User: How can a nanobody grip a surface where greasy side chains lie among acidic ones? The target is a YlxR family protein from an Oscillospiraceae bacterium.

Target sequence: MKPQRMCVVCREMKEKDQLVRVVKTKESVAIDPTLRASGRGAYVCKSAECIKNAQKRGALERSFSMKISPEIYSALEAMVSDAE

Starting nanobody: QVQLQESGGGLVQAGGSLRLSCAASGGTSRILWIAWFRQAPGKAREFAAGILWVGDITDYEDSVKGRFTISRDNAKNTMYLQMNSLKPEDTAVYYCAASPMYDLAIRRRTDFYDYWGKGTQVTVSS

The two are predicted to dock like this:
Amino acid sequence: MKPQRMCVVCREMKEKDQLVRVVKTKESVAIDPTLRASGRGAYVCKSAECIKNAQKRGALERSFSMKISPEIYSALEAMVSDAE
Amino acid sequence: QVQLQESGGGLVQAGGSLRLSCAASGGTSRILWIAWFRQAPGKAREFAAGILWVGDITDYEDSVKGRFTISRDNAKNTMYLQMNSLKPEDTAVYYCAASPMYDLAIRRRTDFYDYWGKGTQVTVSS
């Protein structure tokens, strides 16, 4: 049985391989495909649509109660949308 | 496991150019961020330039900005560093390094990187 997590944008439960983990550590916010970095995680679908909506709605900002660099969102988009 | 192998180092006169290559193998889907570090004689290993493995986000250390260009060819699983207008202070061993994570705040630190090549020597004579 593969564990599932909820996407913070669409609120659907997905297997972890369909999601990208973003983690808040003591010093930074990181994109963590390894799932092993320490910290509070938020999950977003590997989908250009969900990632664009995450930025539009401030989903990571709410999840972490902090400002999120636009570069984080740009990196997420690059991972999933080479030619969507 | 990911393996990195640098090539293209050598001796060059000041003002000249070199292109370094870093060939990645052994599970390259585990790479998200990849970079060049350099270690000059008697100095610590320092970040030079980095690039997102599947995108166009780059980061350059100030002393190389405008002279060095980082790029990649995903069909060949290879990252490149084009070094122009070389100066004697660019003399160093250049290391390829890769991380499975992306982190804006710490991507210039050596402890952010899980995988390292053996290095290639670049010597710039005056």

Expert: It has to cover nonpolar atoms without stranding charges away from water. Here CDR1 and CDR2 meet the target's helical face around Ala75 and Met79, while CDR3 runs along its Ile31 strand and reaches Glu27 and Glu71. Numbering is sequential along each chain, not by an antibody scheme. All structures and effects on binding are a model's predictions, not measurements.

User: Is the starting binder improved by V54A, Y102F and L104I?

Expert: It appears so in the prediction, and this variant becomes the incumbent. Phe102 gives up tyrosine's hydrogen bond to target Glu71 but keeps the backbone bond to Ile31 and the contacts with Ile31, Glu71, Ile72 and Ala75. Ile104 keeps leucine's partners, and Ala54 shifts from target Met79 to Ala78. The hydroxyl seems dispensable, though no mutation can claim the gain alone.

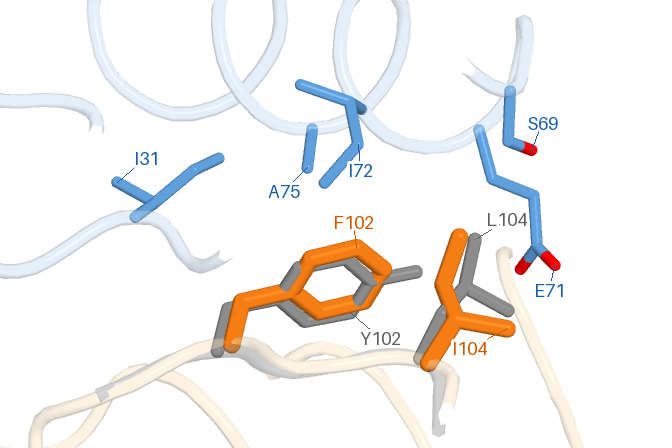
Y102F and L104I near Ile31, Glu71 and Ile72, with old side chains gray, new ones orange and target residues blue. Each close-up shows one of several predicted models, with close polar atoms joined by dashes; the description keeps to bonds found in a majority of the models.

User: After A54V and S99A, does it bind more or less avidly?

Expert: More avidly, the model suggests, so both are carried forward. The restored Val54 reaches target Met79 and Asp82 instead of Ala78, plausibly covering more of the helix. Position 99 makes no lasting contact before or after, so any contribution is probably indirect.

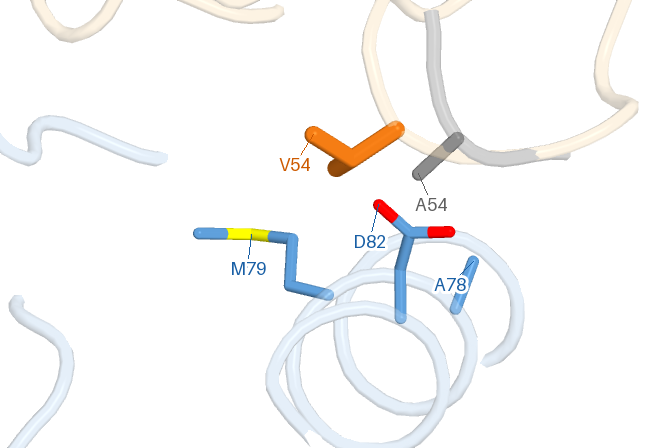
A54V beside target Ala78, Met79 and Asp82.

User: Can L32I, V54A and F102L be regarded as beneficial?

Expert: No, they are predicted to be highly detrimental. Leu102 retains target Ile31 but loses Glu71, Ile72 and Ala75, suggesting that it cannot span strand and helix as the ring does. Binder Ile32 loses target Ile31, Ala54 keeps valine's partners, and binder Asp114 gains a salt bridge to Arg36.

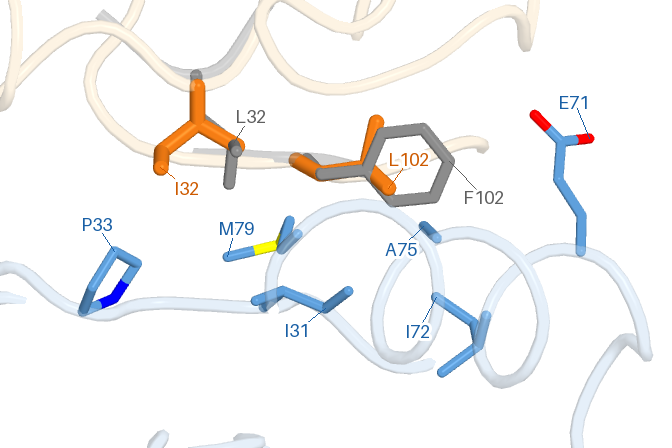
F102L and L32I around target Ile31, Pro33, Ile72 and Met79.

User: Do F102D and R109P improve binding?

Expert: No, predicted binding is far worse, and the model cannot place the binder reliably. Aspartate would put a charge against the target's nonpolar Ile31 and Ile72, near acidic Glu71. Proline cannot supply Arg109's salt bridge to target Glu27. Either could be responsible.

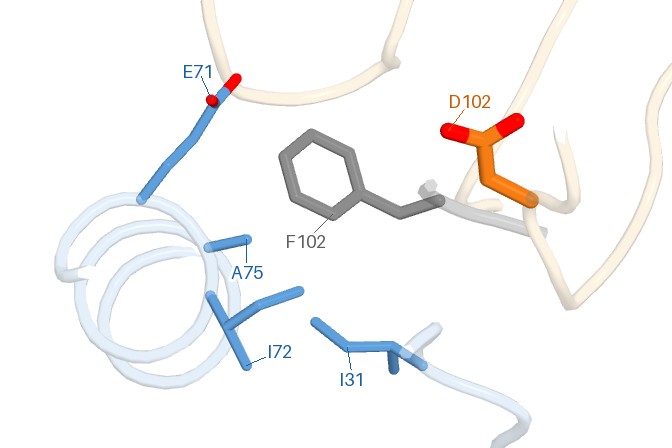
F102D with target Ile31, Glu71, Ile72 and Ala75.

User: Is the incumbent improved by G55N?

Expert: It appears not; predicted binding worsens. Gly55 only grazes target Ala78, whereas asparagine rests against it. A methyl group offers an amide no hydrogen bond, and the loop may need glycine's flexibility.

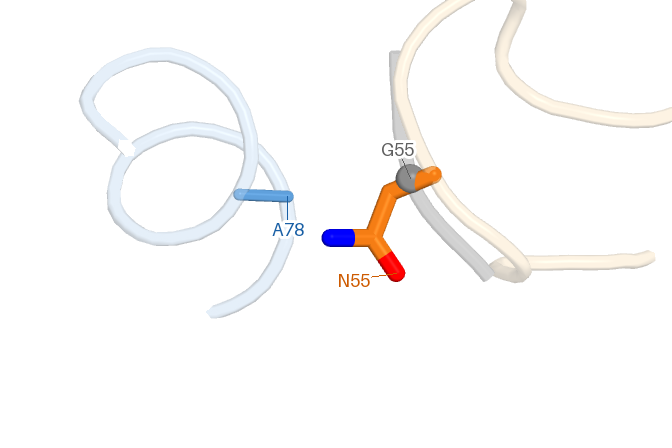
G55N beside target Ala78.

User: After M101I, D103N and R107I, is binding more or less avid?

Expert: Much less avid, the model suggests. Met101 lies against target Asp32 and Ala37, but the branched isoleucine merely brushes that region. Ile107 forfeits the salt bridge to Glu71, while Asn103 preserves the hydrogen bond to Ser28. Binder Ile104 also loses Ile72, and Arg109 loses Glu27, so CDR3 seems to loosen broadly.

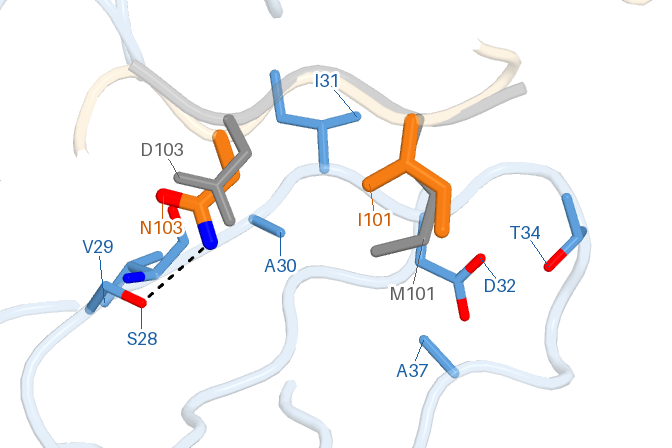
M101I and D103N near target Ser28, Ala30, Asp32 and Ala37.

User: Can F102P and D103Y be considered beneficial?

Expert: No, they are computed to be very detrimental, leaving the binding arrangement uncertain. Proline removes the aromatic ring and the backbone NH, which may disrupt pairing with target Ile31. Tyrosine brings bulk where Asp103 bonds to target Ser28.

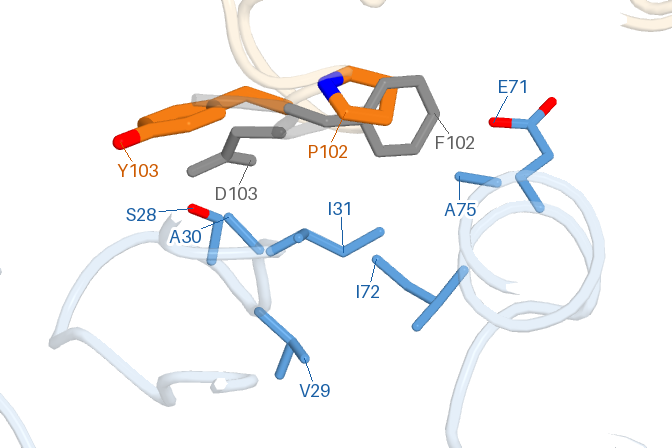
F102P and D103Y near target Ser28, Ala30, Ile31 and Ile72.

User: Does I104W improve binding?

Expert: Yes, by prediction, and this variant becomes the incumbent. Isoleucine touches target Glu71 and Ile72; tryptophan leaves Ile72 but lies against Glu71 and hydrogen-bonds to it. Indole probably suits glutamate by covering its carbon stem while offering an NH donor. The gain comes even though binder Ile57 and Arg107 both lose Glu71.

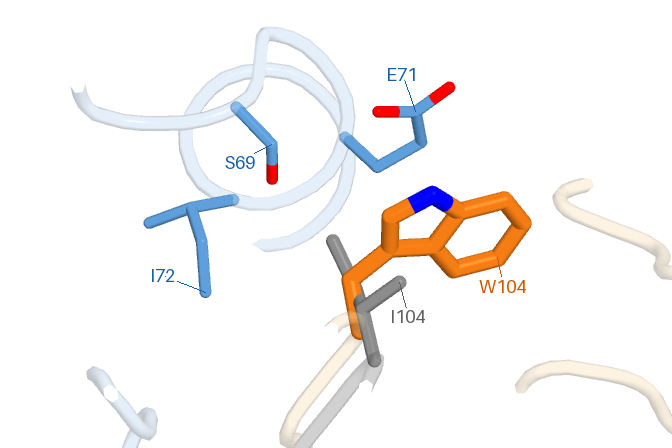
I104W with target Ser69, Glu71 and Ile72.

User: Is the incumbent improved by V54K and I106F?

Expert: It appears not; modelled binding worsens. Lys54 touches target Asp82 without forming a salt bridge and loses Met79. Phe106 settles against Glu27 and Ser28, where isoleucine only skims Ser28, but Arg109's bridge to Glu27 disappears. The added contact may not repay those losses.

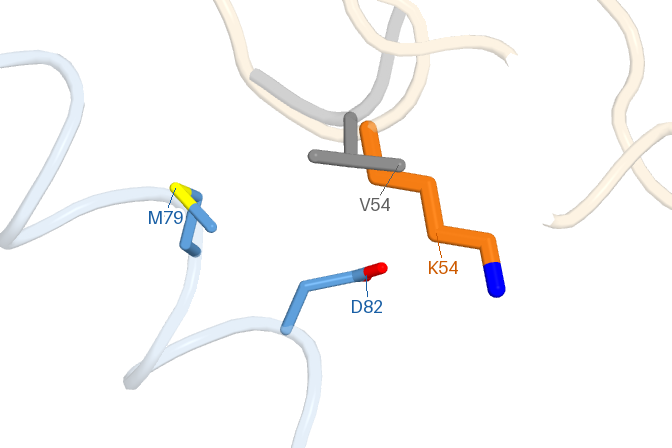
V54K beside target Met79 and Asp82.

User: After L32I and A105V, is binding more or less avid?

Expert: Less avid, according to the prediction. Binder Ile32 keeps target Pro33 but loses Ile31 and Met79, and Val54 loses Met79 too. Val105 meets target Ser28 more fully than alanine does. Branching near the backbone may deny position 32 leucine's reach, though that mutation is not isolated.

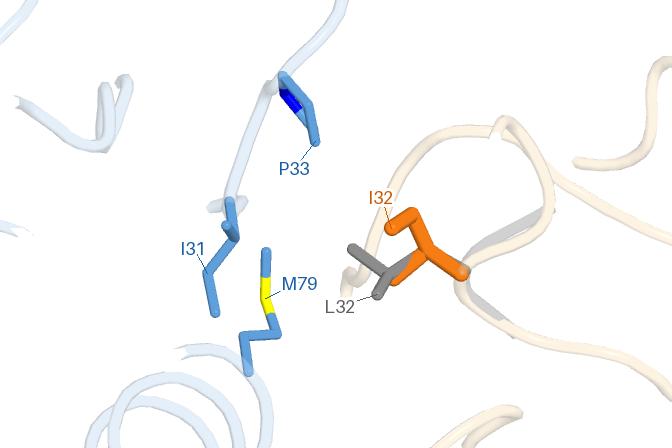
L32I with target Ile31, Pro33 and Met79.

User: Can G55E be regarded as beneficial?

Expert: No, it is predicted to be detrimental. Like asparagine, glutamate adds contact with target Ala78 but no polar bond. Both results fit a position with little room, or a loop that prefers glycine.

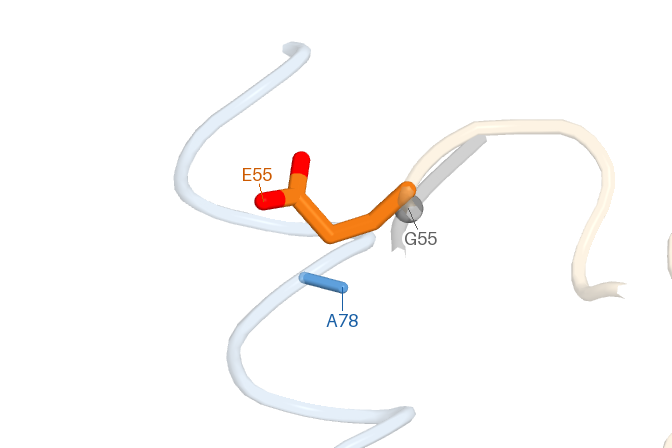
G55E beside target Ala78.

User: Do F102Y and R109K improve binding?

Expert: No, computed binding is far worse. Tyr102 keeps the ring's contacts and bonds to target Glu71, while binder Arg107 and Arg72 gain salt bridges to Glu71 and Asp82. Lys109, however, loses Glu27, perhaps lacking arginine's reach. The contacts do not readily explain so large a drop.

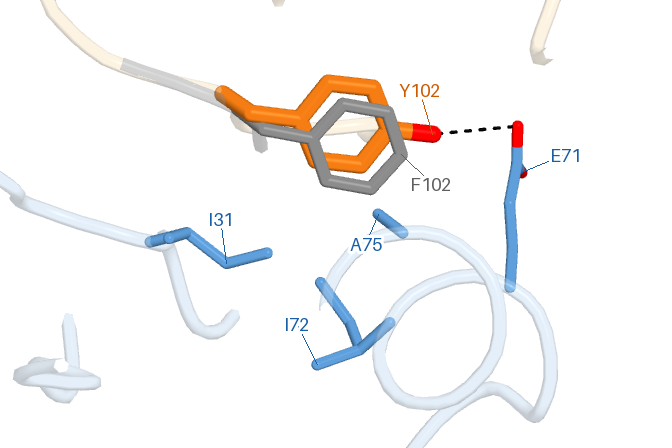
F102Y with target Ile31, Glu71, Ile72 and Ala75.

User: Is the incumbent improved by L32M, I57Q and W104K?

Expert: It appears not; predicted binding worsens sharply. Met32 keeps leucine's partners, but Val54 loses target Met79. Gln57 trades Ser74 and Ala75 for Glu71, bonding to its backbone, and Lys104 replaces tryptophan's hydrogen bond with a salt bridge to Glu71. These exposed polar links may be worth less than the nonpolar coverage they replace.

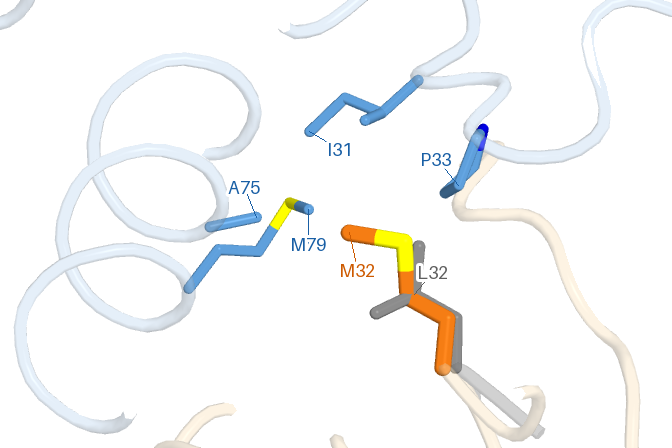
L32M among target Ile31, Pro33, Ala75 and Met79.

User: After D103E and W104L, is binding more or less avid?

Expert: Far less avid, the model suggests. The longer Glu103 keeps target Ser28 and Ala30 and adds hydrogen bonds to Thr25 and the Ser28 backbone. Leu104 reaches Ile72 but cannot hydrogen-bond to Glu71. Binder Ala105 and Ile106 gain Glu27, and Ile57 regains Glu71. Losing the indole may contribute, but the contacts leave the size of the drop unexplained.

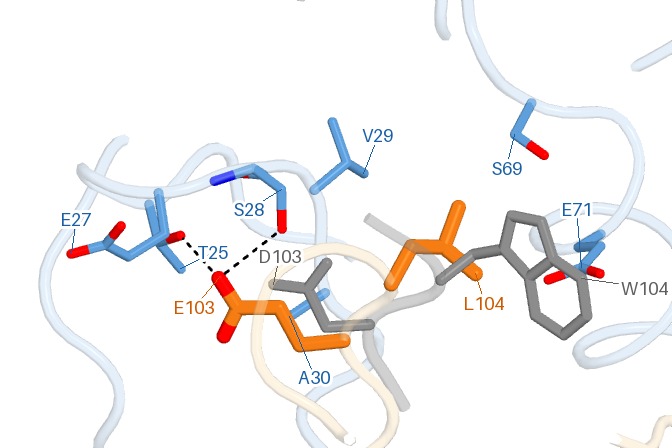
D103E and W104L near target Thr25, Ser28 and Glu71.

User: Can L32V and F102Y be considered beneficial?

Expert: No, they are predicted to be strongly detrimental. Val32 holds only target Pro33. Tyr102 keeps Ile31 and Ala75 but leaves Glu71 and Ile72 for Met79. Binder Leu52, Val54 and Pro100 lose contacts, and binder Arg30 approaches the like-charged target Arg36. Although Met101 gains Ala30, the interface seems to slip.

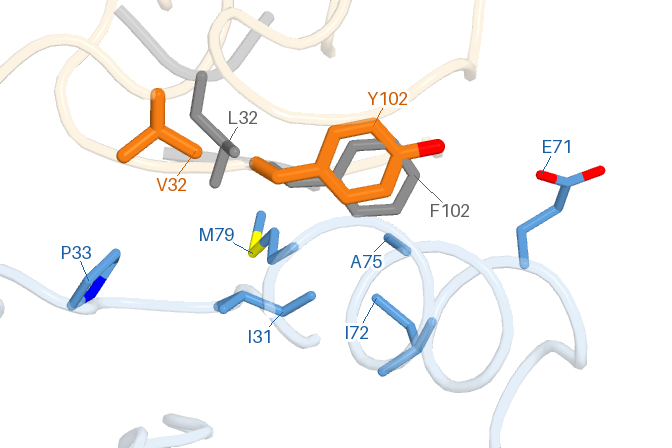
F102Y and L32V around target Ile31, Pro33, Glu71 and Met79.

User: Does F102N improve binding?

Expert: No, predicted binding is far worse, with no dependable placement of the binder. This lone mutation shows how much the model relies on Phe102's side chain. A small polar amide presumably cannot fill the space between target Ile31, Ile72 and Ala75.

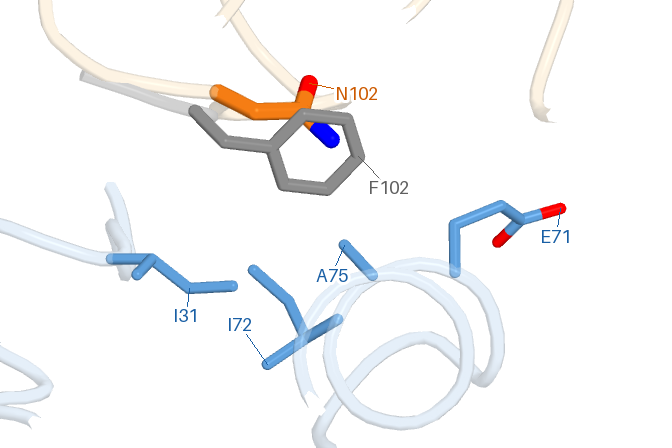
F102N laid onto the incumbent's pose, with target Ile31, Glu71, Ile72 and Ala75.

User: Is the incumbent improved by V54D, M101H and D103M?

Expert: It appears not; computed binding worsens greatly, and the model settles on no clear complex. Asp54 would bring a negative charge toward target Met79 and Asp82, His101 would replace a flexible chain beside Asp32 and Ala37, and Met103 would sacrifice the hydrogen bond to Ser28. Their effects cannot be separated.

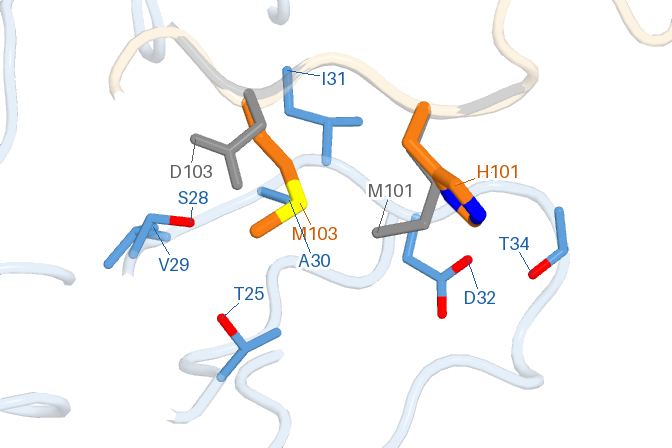
M101H and D103M laid onto the incumbent's pose, near target Ser28, Ala30 and Asp32.

User: Which design is best overall?

Expert: The incumbent, which differs from the start by S99A, Y102F and L104W. It is predicted to bind far better, with a confidently modelled interface.

Final sequence: QVQLQESGGGLVQAGGSLRLSCAASGGTSRILWIAWFRQAPGKAREFAAGILWVGDITDYEDSVKGRFTISRDNAKNTMYLQMNSLKPEDTAVYYCAAAPMFDWAIRRRTDFYDYWGKGTQVTVSS

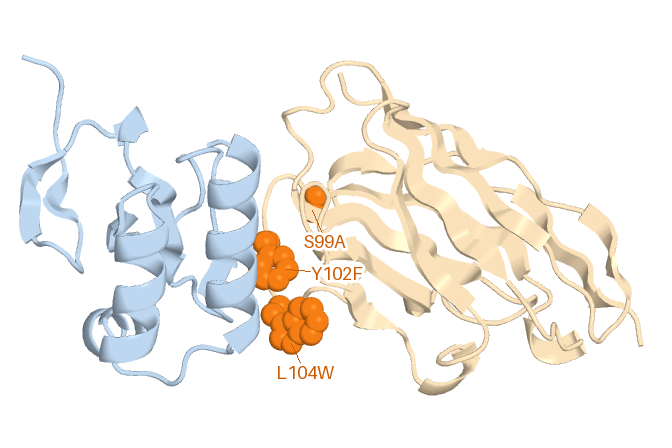
The final complex, with the target pale blue, the binder pale orange and side chains that differ from the start as orange spheres.

User: What does this target want from a binder?

Expert: The predictions favor phenylalanine at binder position 102, spanning target Ile31, Ile72 and Ala75 while its backbone pairs with the strand. They also favor tryptophan at 104, covering and hydrogen-bonding to Glu71, and glycine at 55. These preferences have support from single mutations.

On less direct evidence, they favor nonpolar Leu32, Val54 and Ile57 over target Pro33, Met79 and Ala75, flexible Met101 beside Ala37, short polar Asp103 at Ser28, and Arg109 paired with Glu27.

They disfavor small or polar side chains at 102, polar ones at 55, and probably isoleucine or valine at 32. Above all, they caution against giving up well-fitted nonpolar contact merely to add hydrogen bonds or salt bridges.